# Side-chain swaps in a nanobody against a Sel1 repeat protein

The starting design is a 121-residue nanobody modelled against a Sel1 repeat protein from Candidatus Methanomethylophilus sp. 1R26, possibly a single domain of it.

Target: MYNLAVMYHEGEGVPKDPQKAAEWYGKASDAGHPEAQYNLGLMLLYGNEIPADPQKALSLFEKAAKAGVQDAKDAMKLARERLSDPEQ

Starting design: QVQLQESGGGLVQAGGSLRLSCAASGRTSRIYLMGWFRQAPGKEREFVAAINSFFNVINYADSVKGRFTISRDNAKNTVYLQMNSLKPEDTAVYYCAASSSGLNFYREDYWGQGTQVTVSS

Backbone model:
């Protein structure tokens, strides 16, 4: 699941497809994969490849933080800032 | 992996301008944050500017605000630093950086080899 998400995200062996990458990150995230939770969170936070969803990003970063992902707490802070100032 | 290649450094008179470029290649789809750092002889590496893939979240060191402009061409995976009104204090090796975490820059992230900028009085 996670490796397939990366393949679609980078276009390795398949054409680049950020939507499919997000779907496979989502499946890996539901299975408890911390890096998938974090990577999907970043995609939803920045919203440059898929529609932004800072609330869902925050939820994913919380799970990644509990699993010890180094920058997940900082990512939570940025997601909260986006929810407070959505013009950004 | 990600490889970063800087260009555009050189010698310039005070008050002059230079434009640095940094081309990224490899696995670039998850590189959301890129930026520039600089290191003068005998000093620690210092932050200059950063830009994310949104283009509207840009940060500058106070010492360069109003003089330097960072921009990014996502189609080319290239980040630019336009440096205007250069001062001798801007003399340094300038390093391009790409964040592996998407939020912060660390020593183990991706760094270019550096390009020398020398500003003569």
């Amino acid at each position: 699941m996670y490796n397939l998400a990366v393949m679609y995200h980078e276009g390795e062996g398949v054409p680049k497809d950020p939507q499919k990458a997000a779907e496979w990150y989502g499946k890996a995230s539901d299975a408890g994969h911390p890096e998938a939770q974090y990577n999907l969170g970043l995609m939803l936070l920045y919203g440059n490849e898929i529609p932004a969803d800072p609330q869902k990003a925050l939820s994913l970063f919380e799970k990644a933080a509990k699993a010890g992902v180094q920058d997940a707490k900082d990512a939570m802070k940025l997601a909260r800032e986006r929810l407070s100032d959505p013009e950004q | 992996q990600v490889q970063l290649q800087e260009s555009g450094g050189g010698l310039v008179q005070a008050g002059g301008s230079l434009r640095l470029s940094c081309a990224a290649s490899g696995r670039t789809s998850r590189i959301y944050l890129m930026g520039w750092f600089r290191q003068a002889p005998g000093k620690e590496r210092e932050f200059v500017a950063a830009i994310n893939s949104f283009f509207n979240v840009i940060n500058y060191a106070d010492s360069v605000k109003g003089r330097f402009t960072i921009s990014r061409d996502n189609a080319k995976n290239t980040v630019y630093l336009q440096m205007n009104s250069l001062k001798p204090e801007d003399t340094a090796v300038y390093y391009c950086a790409a964040s592996s975490s998407g939020l912060n820059f660390y020593r183990e992230d991706y760094w270019g080899q550096g390009t020398q900028v020398t500003v003569s009085s």

The nanobody lies across a mostly helical surface. Its CDR1 meets target H9, E10 and E12, its CDR2 rests against target Y46, and its CDR3 reaches target D71, D74 and A75. Numbering is sequential along each chain, without an antibody scheme.

All structures and binding outcomes here come from computation, not measurement. Each candidate carries one swap in the nanobody and is compared with the parent, the best design up to that point.

## S29→G

In CDR1, S29 hydrogen-bonds to target E10, K16 and the backbone of H9. With glycine, predicted affinity falls sharply and the candidate cannot be placed reliably. Losing the hydroxyl probably dismantles much of this network, and glycine may also loosen the loop.

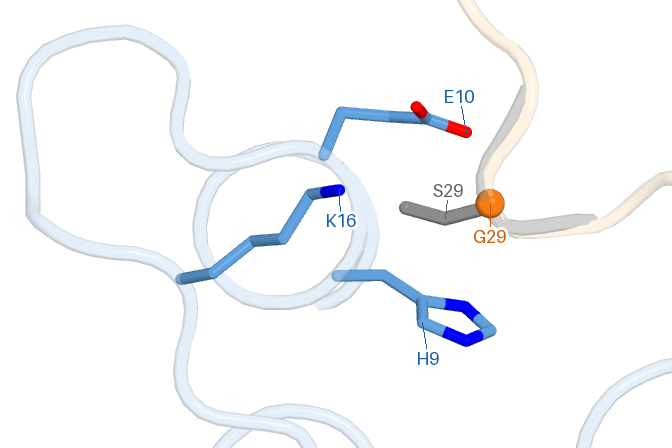
S29→G near target H9, E10 and K16, with the old side chain gray, the new one orange and target residues blue. The close-ups each come from a single predicted structure, whose polar contacts are dashed; the text follows the consensus of the predictions, so the two can differ.

## N104→D

N104 in CDR3 hydrogen-bonds to target D71 and D74. Aspartate brings a large predicted loss, with no dependable pose. Although similar in shape, it replaces a hydrogen-bond donor with a negative charge that both target carboxylates would likely repel.

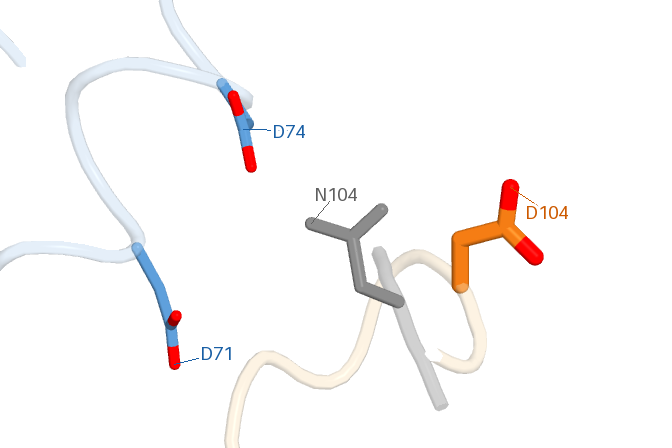
N104→D beside target D71 and D74.

## N56→D

N56 in CDR2 has no consistent contact with the target. With aspartate, predicted affinity is higher, and this candidate becomes the parent. D56 only grazes target Q88, while nanobody Y106 gains a hydrogen bond to target Q70. These contacts do not clearly explain the gain, though the positive charge of target R82 may favor an acid in this loop.

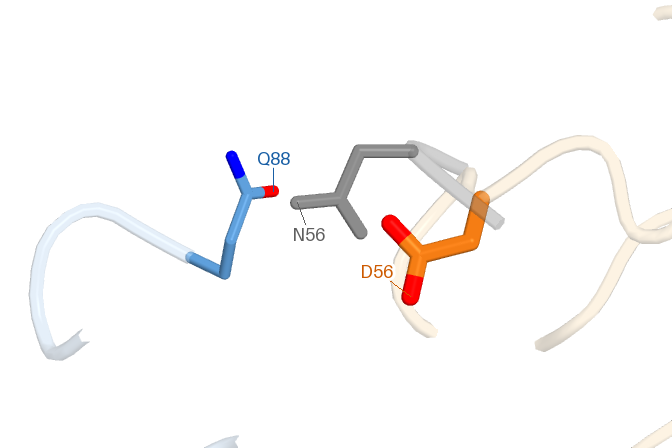
N56→D with target Q88.

## L103→I

L103 in CDR3 lies against target D74 and A75. The modelled interface improves with isoleucine, and the swap is carried forward. I103 keeps these contacts and adds target L42. Branching closer to the backbone probably fits the same hydrophobic bulk more snugly between the helices.

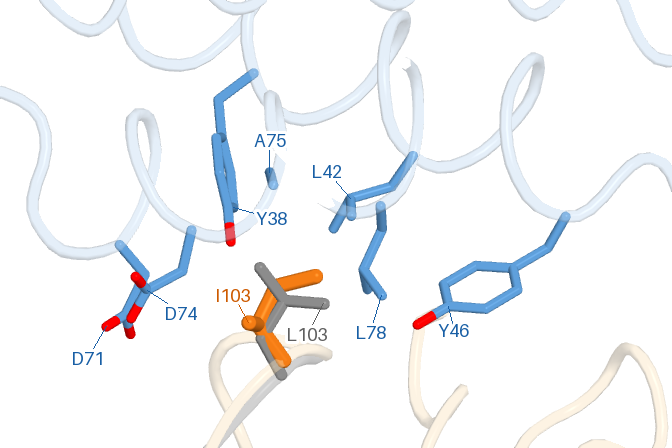
L103→I among target L42, D74, A75 and L78.

## I103→N

Asparagine next replaces I103, which touches target L42, D74 and A75. The swap is predicted to be strongly deleterious, and the binding mode becomes uncertain. A polar amide is probably costly to bury against leucine and alanine.

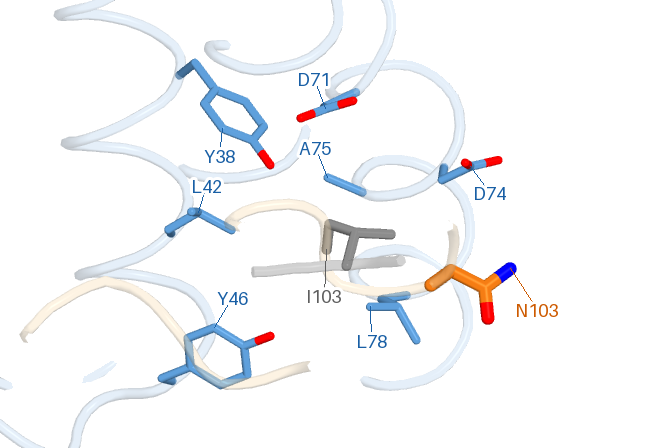
I103→N among target L42, D74, A75 and L78.

## S101→G

S101 in CDR3 hydrogen-bonds to target D71 and, through its backbone, to target Y38. Predicted affinity is far lower with glycine, and no trustworthy pose emerges. Glycine could still make the backbone bond, which points to the missing hydroxyl or added flexibility as the cause.

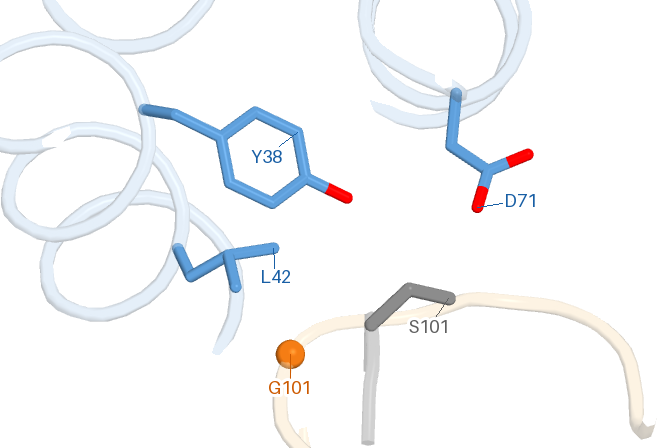
S101→G near target Y38, L42 and D71.

## Y32→S

The ring of Y32 in CDR1 rests against target L42 and Y46. On changing it to serine, the modelled interface deteriorates severely and the nanobody has no well-defined placement. Serine is probably too short and polar to cover this hydrophobic patch.

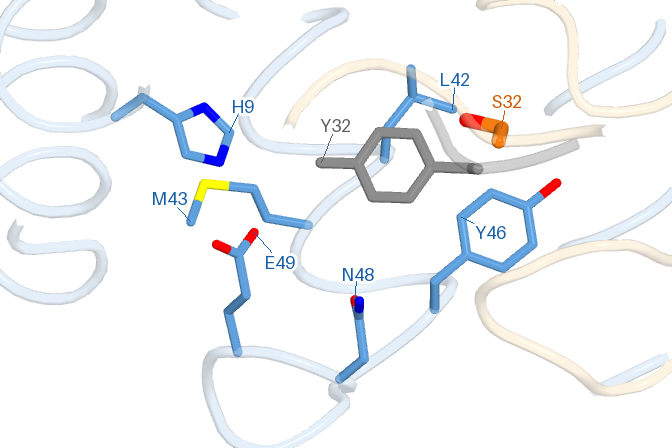
Y32→S facing target L42 and Y46.

## S101→P

This candidate puts proline in place of S101, the partner of target Y38 and D71. A large predicted loss follows, without a reliable pose. Like glycine, proline has no hydroxyl to offer D71. It also lacks a backbone NH and may distort the loop.

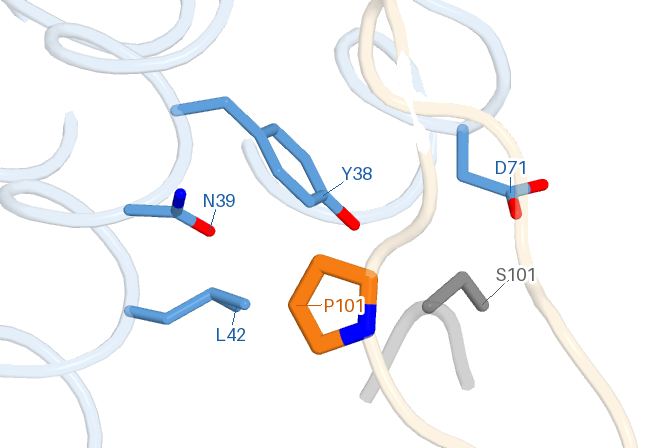
S101→P near target Y38, N39, L42 and D71.

## R30→Y

R30 in CDR1 lies along target V6 and H9 and forms a salt bridge with target E10. Tyrosine makes predicted affinity much lower. Y30 still touches H9 and hydrogen-bonds to target Y25, but the V6 contact and salt bridge disappear, and nanobody R27 loses some contact with target E12. A neutral hydrogen bond seems a poor substitute for the charge pair.

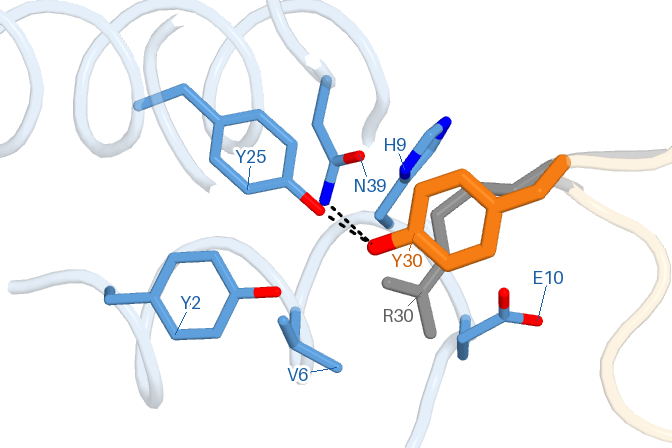
R30→Y among target V6, H9, E10 and Y25.

## F54→R

In the parent, F54 of CDR2 sits against target Y46 and R82. With arginine, predicted affinity drops steeply. The pose shifts, so that R54 meets target V6 and H9 and forms a salt bridge with target E10, while nanobody F55 reaches target H9, N39 and L42. Nanobody R27 loses its hold on target E10 and E12. Arginine may be repelled by R82 and drawn to the acidic patch, displacing a better arrangement.

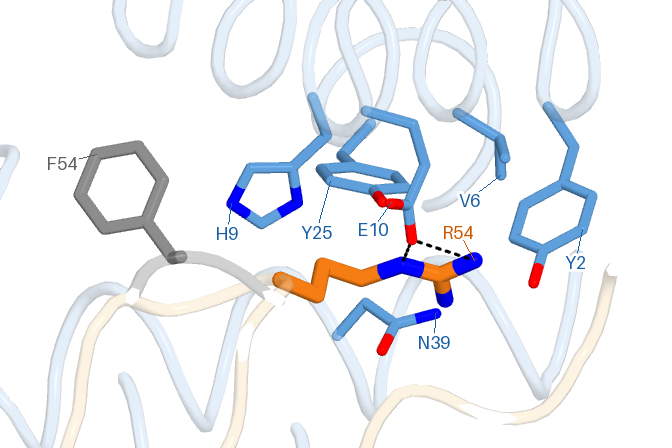
F54→R near target V6, H9 and E10, with the old binder laid onto the new pose.

## T28→S

T28 in CDR1 hydrogen-bonds to target E10 through its backbone. Serine is predicted to be highly deleterious and leaves the pose in doubt. The contacts do not explain this, since serine has the same backbone. Threonine's branched side chain may help shape the loop.

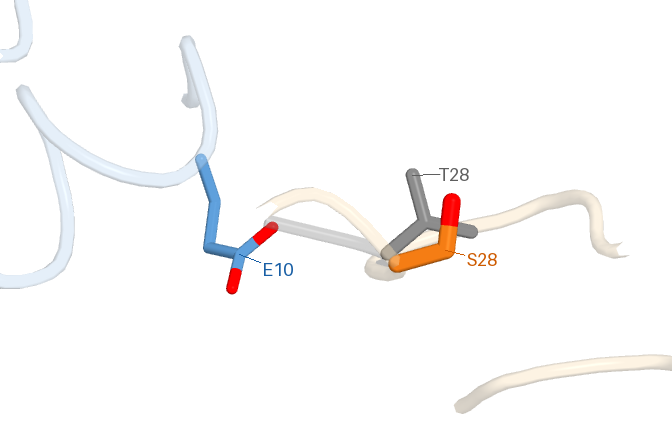
T28→S beside target E10.

## N52→F

N52 in CDR2 touches target Y46. Phenylalanine produces a large predicted loss. Yet F52 keeps Y46 and adds target L78, and nanobody S29 gains contact with target E10, so the contacts do not account for the result. The ring may crowd the neighboring loops.

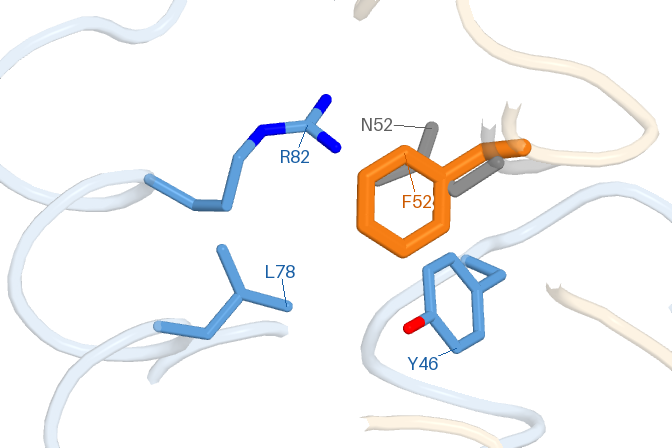
N52→F near target Y46, L78 and R82.

## F54→I

Isoleucine now replaces F54, which contacts target Y46 and R82. Predicted affinity rises, and the candidate becomes the parent. I54 keeps Y46 but gives up R82. Nanobody S53 also leaves Y46, while nanobody I103 gains target L78. A smaller, uncharged hydrophobic side chain may let CDR3 settle closer to the target.

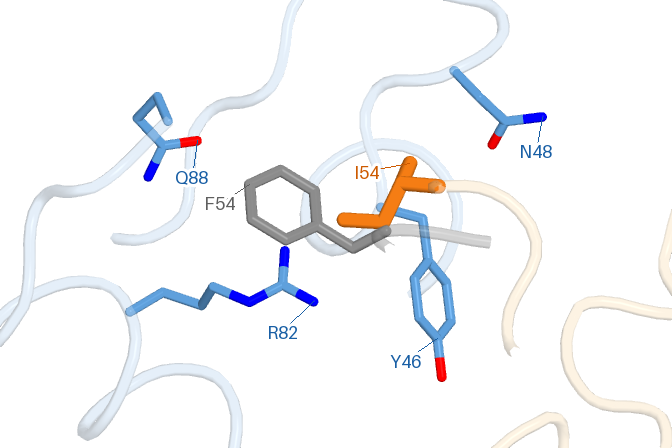
F54→I near target Y46, N48, R82 and Q88.

## R27→T

R27 in CDR1 lies against target E10 and E12, forming a salt bridge with the latter. With threonine, the modelled interface deteriorates greatly and no convincing pose remains. A short, neutral side chain probably cannot engage these glutamates.

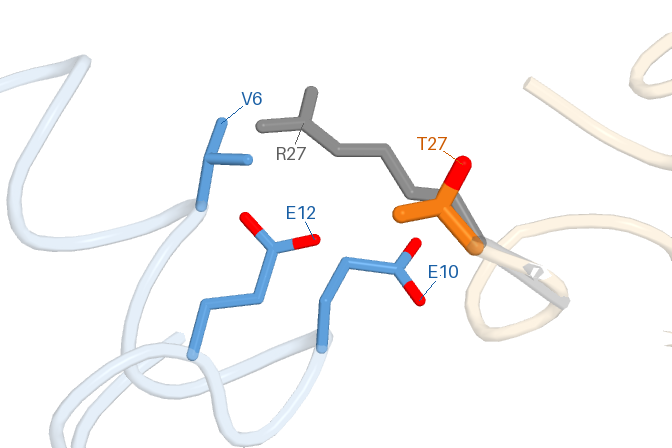
R27→T near target V6, E10 and E12.

## Y32→A

Alanine takes the place of Y32, which covers target L42 and Y46. Predicted affinity is far lower, and placement is unreliable. Since small side chains fare poorly here whether polar or not, the missing ring is the likely cause.

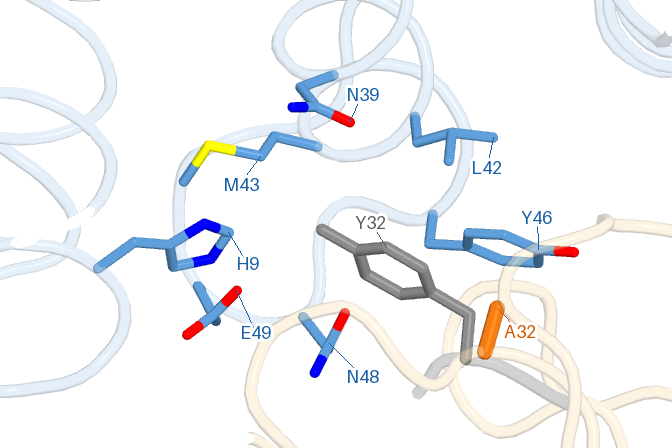
Y32→A facing target L42 and Y46.

## I103→Y

I103, now touching target L42, D74, A75 and L78, is changed to tyrosine. The result is a heavy predicted loss with an uncertain pose. The ring is probably too large for a pocket that accommodates leucine and isoleucine.

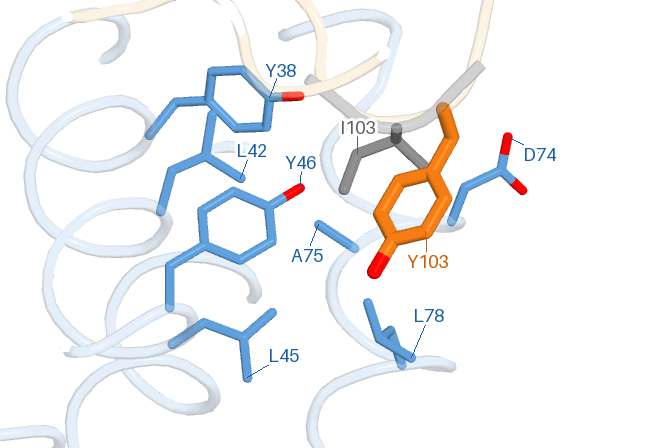
I103→Y among target L42, D74, A75 and L78.

## R30→E

Glutamate replaces R30, which touches target V6 and H9 and pairs with target E10. Predicted affinity falls a long way, and the complex cannot be modelled with confidence. As with tyrosine, the positive charge is gone, and glutamate would probably repel E10 as well.

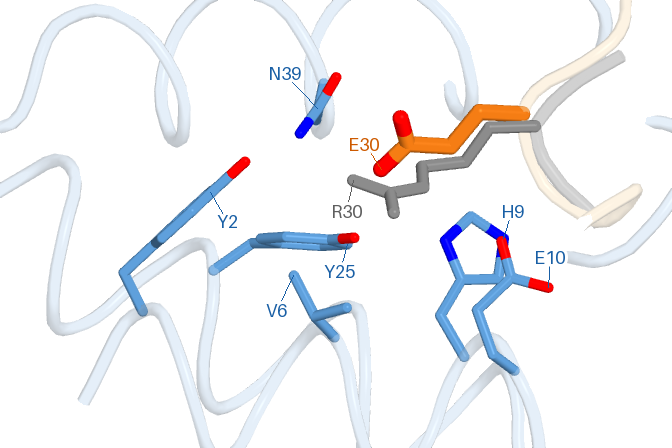
R30→E among target V6, H9, E10 and Y25.

## R27→L

Leucine stands in for R27, the salt-bridge partner of target E12 and neighbor of target E10. The swap is predicted to be severely deleterious, with no dependable placement. Together with threonine, this suggests that the site needs arginine's charge and reach, which nonpolar bulk cannot replace.

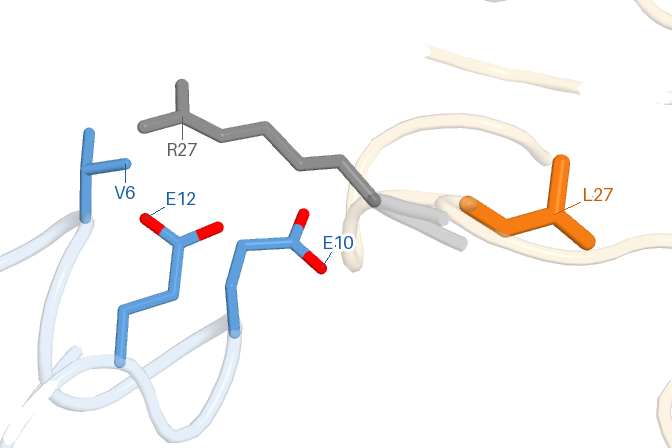
R27→L near target V6, E10 and E12.

## T28→F

Phenylalanine replaces T28, whose backbone bonds to target E10. Predicted affinity is much lower. F28 only brushes E10, and the backbone bond is absent. Both a smaller and a larger side chain fare poorly, consistent with threonine supporting the loop's shape.

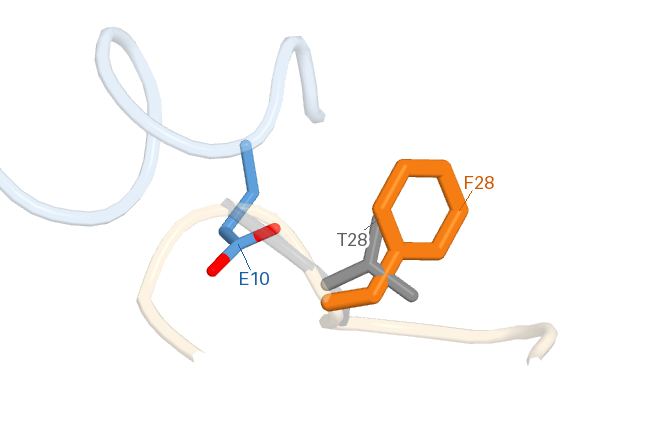
T28→F beside target E10.

## The resulting design

The best design overall combines N56→D, L103→I and F54→I.

Final sequence: QVQLQESGGGLVQAGGSLRLSCAASGRTSRIYLMGWFRQAPGKEREFVAAINSIFDVINYADSVKGRFTISRDNAKNTVYLQMNSLKPEDTAVYYCAASSSGINFYREDYWGQGTQVTVSS

Its predicted affinity is far higher than that of the start, and its interface is modelled with confidence. In this model, nanobody D56 forms a salt bridge with target R82, and nanobody S53 hydrogen-bonds to target N48.

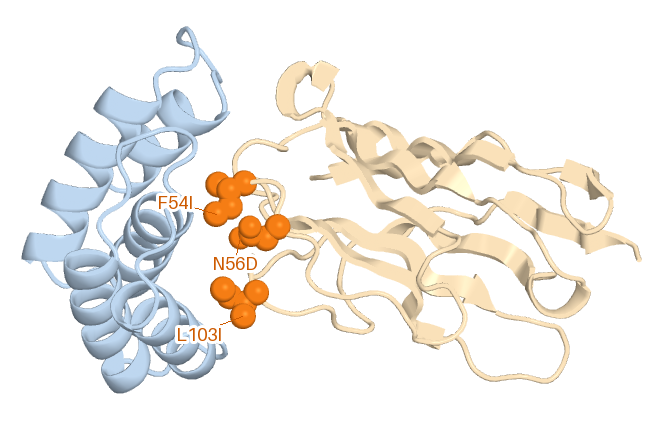
The final complex, with the target pale blue, the nanobody pale orange and side chains that differ from the start as orange spheres.

## What this target wants from a binder

At the acidic patch around target E10 and E12, the predictions favor arginines at nanobody positions 27 and 30, with T28 and the hydroxyl of S29 between them. Around target D71 and D74, they favor small, neutral hydrogen-bond donors, namely nanobody S101 and N104.

Between these patches, target L42, Y46, A75 and L78 present a hydrophobic surface where fit appears to matter more than bulk. The predictions favor the nanobody's tyrosine ring at 32, isoleucine at 54 and 103, and the modest asparagine at 52. Aspartate is preferred at 56, where it can pair with target R82.

The changes to avoid in the nanobody, according to these predictions, are removing either arginine's charge, placing acids at 30 or 104, replacing T28 or either interface serine at 29 and 101, and shrinking Y32. Arginine at 54, a polar side chain at 103 and aromatic rings at 52 or 103 are also disfavored, even where a swap adds contacts.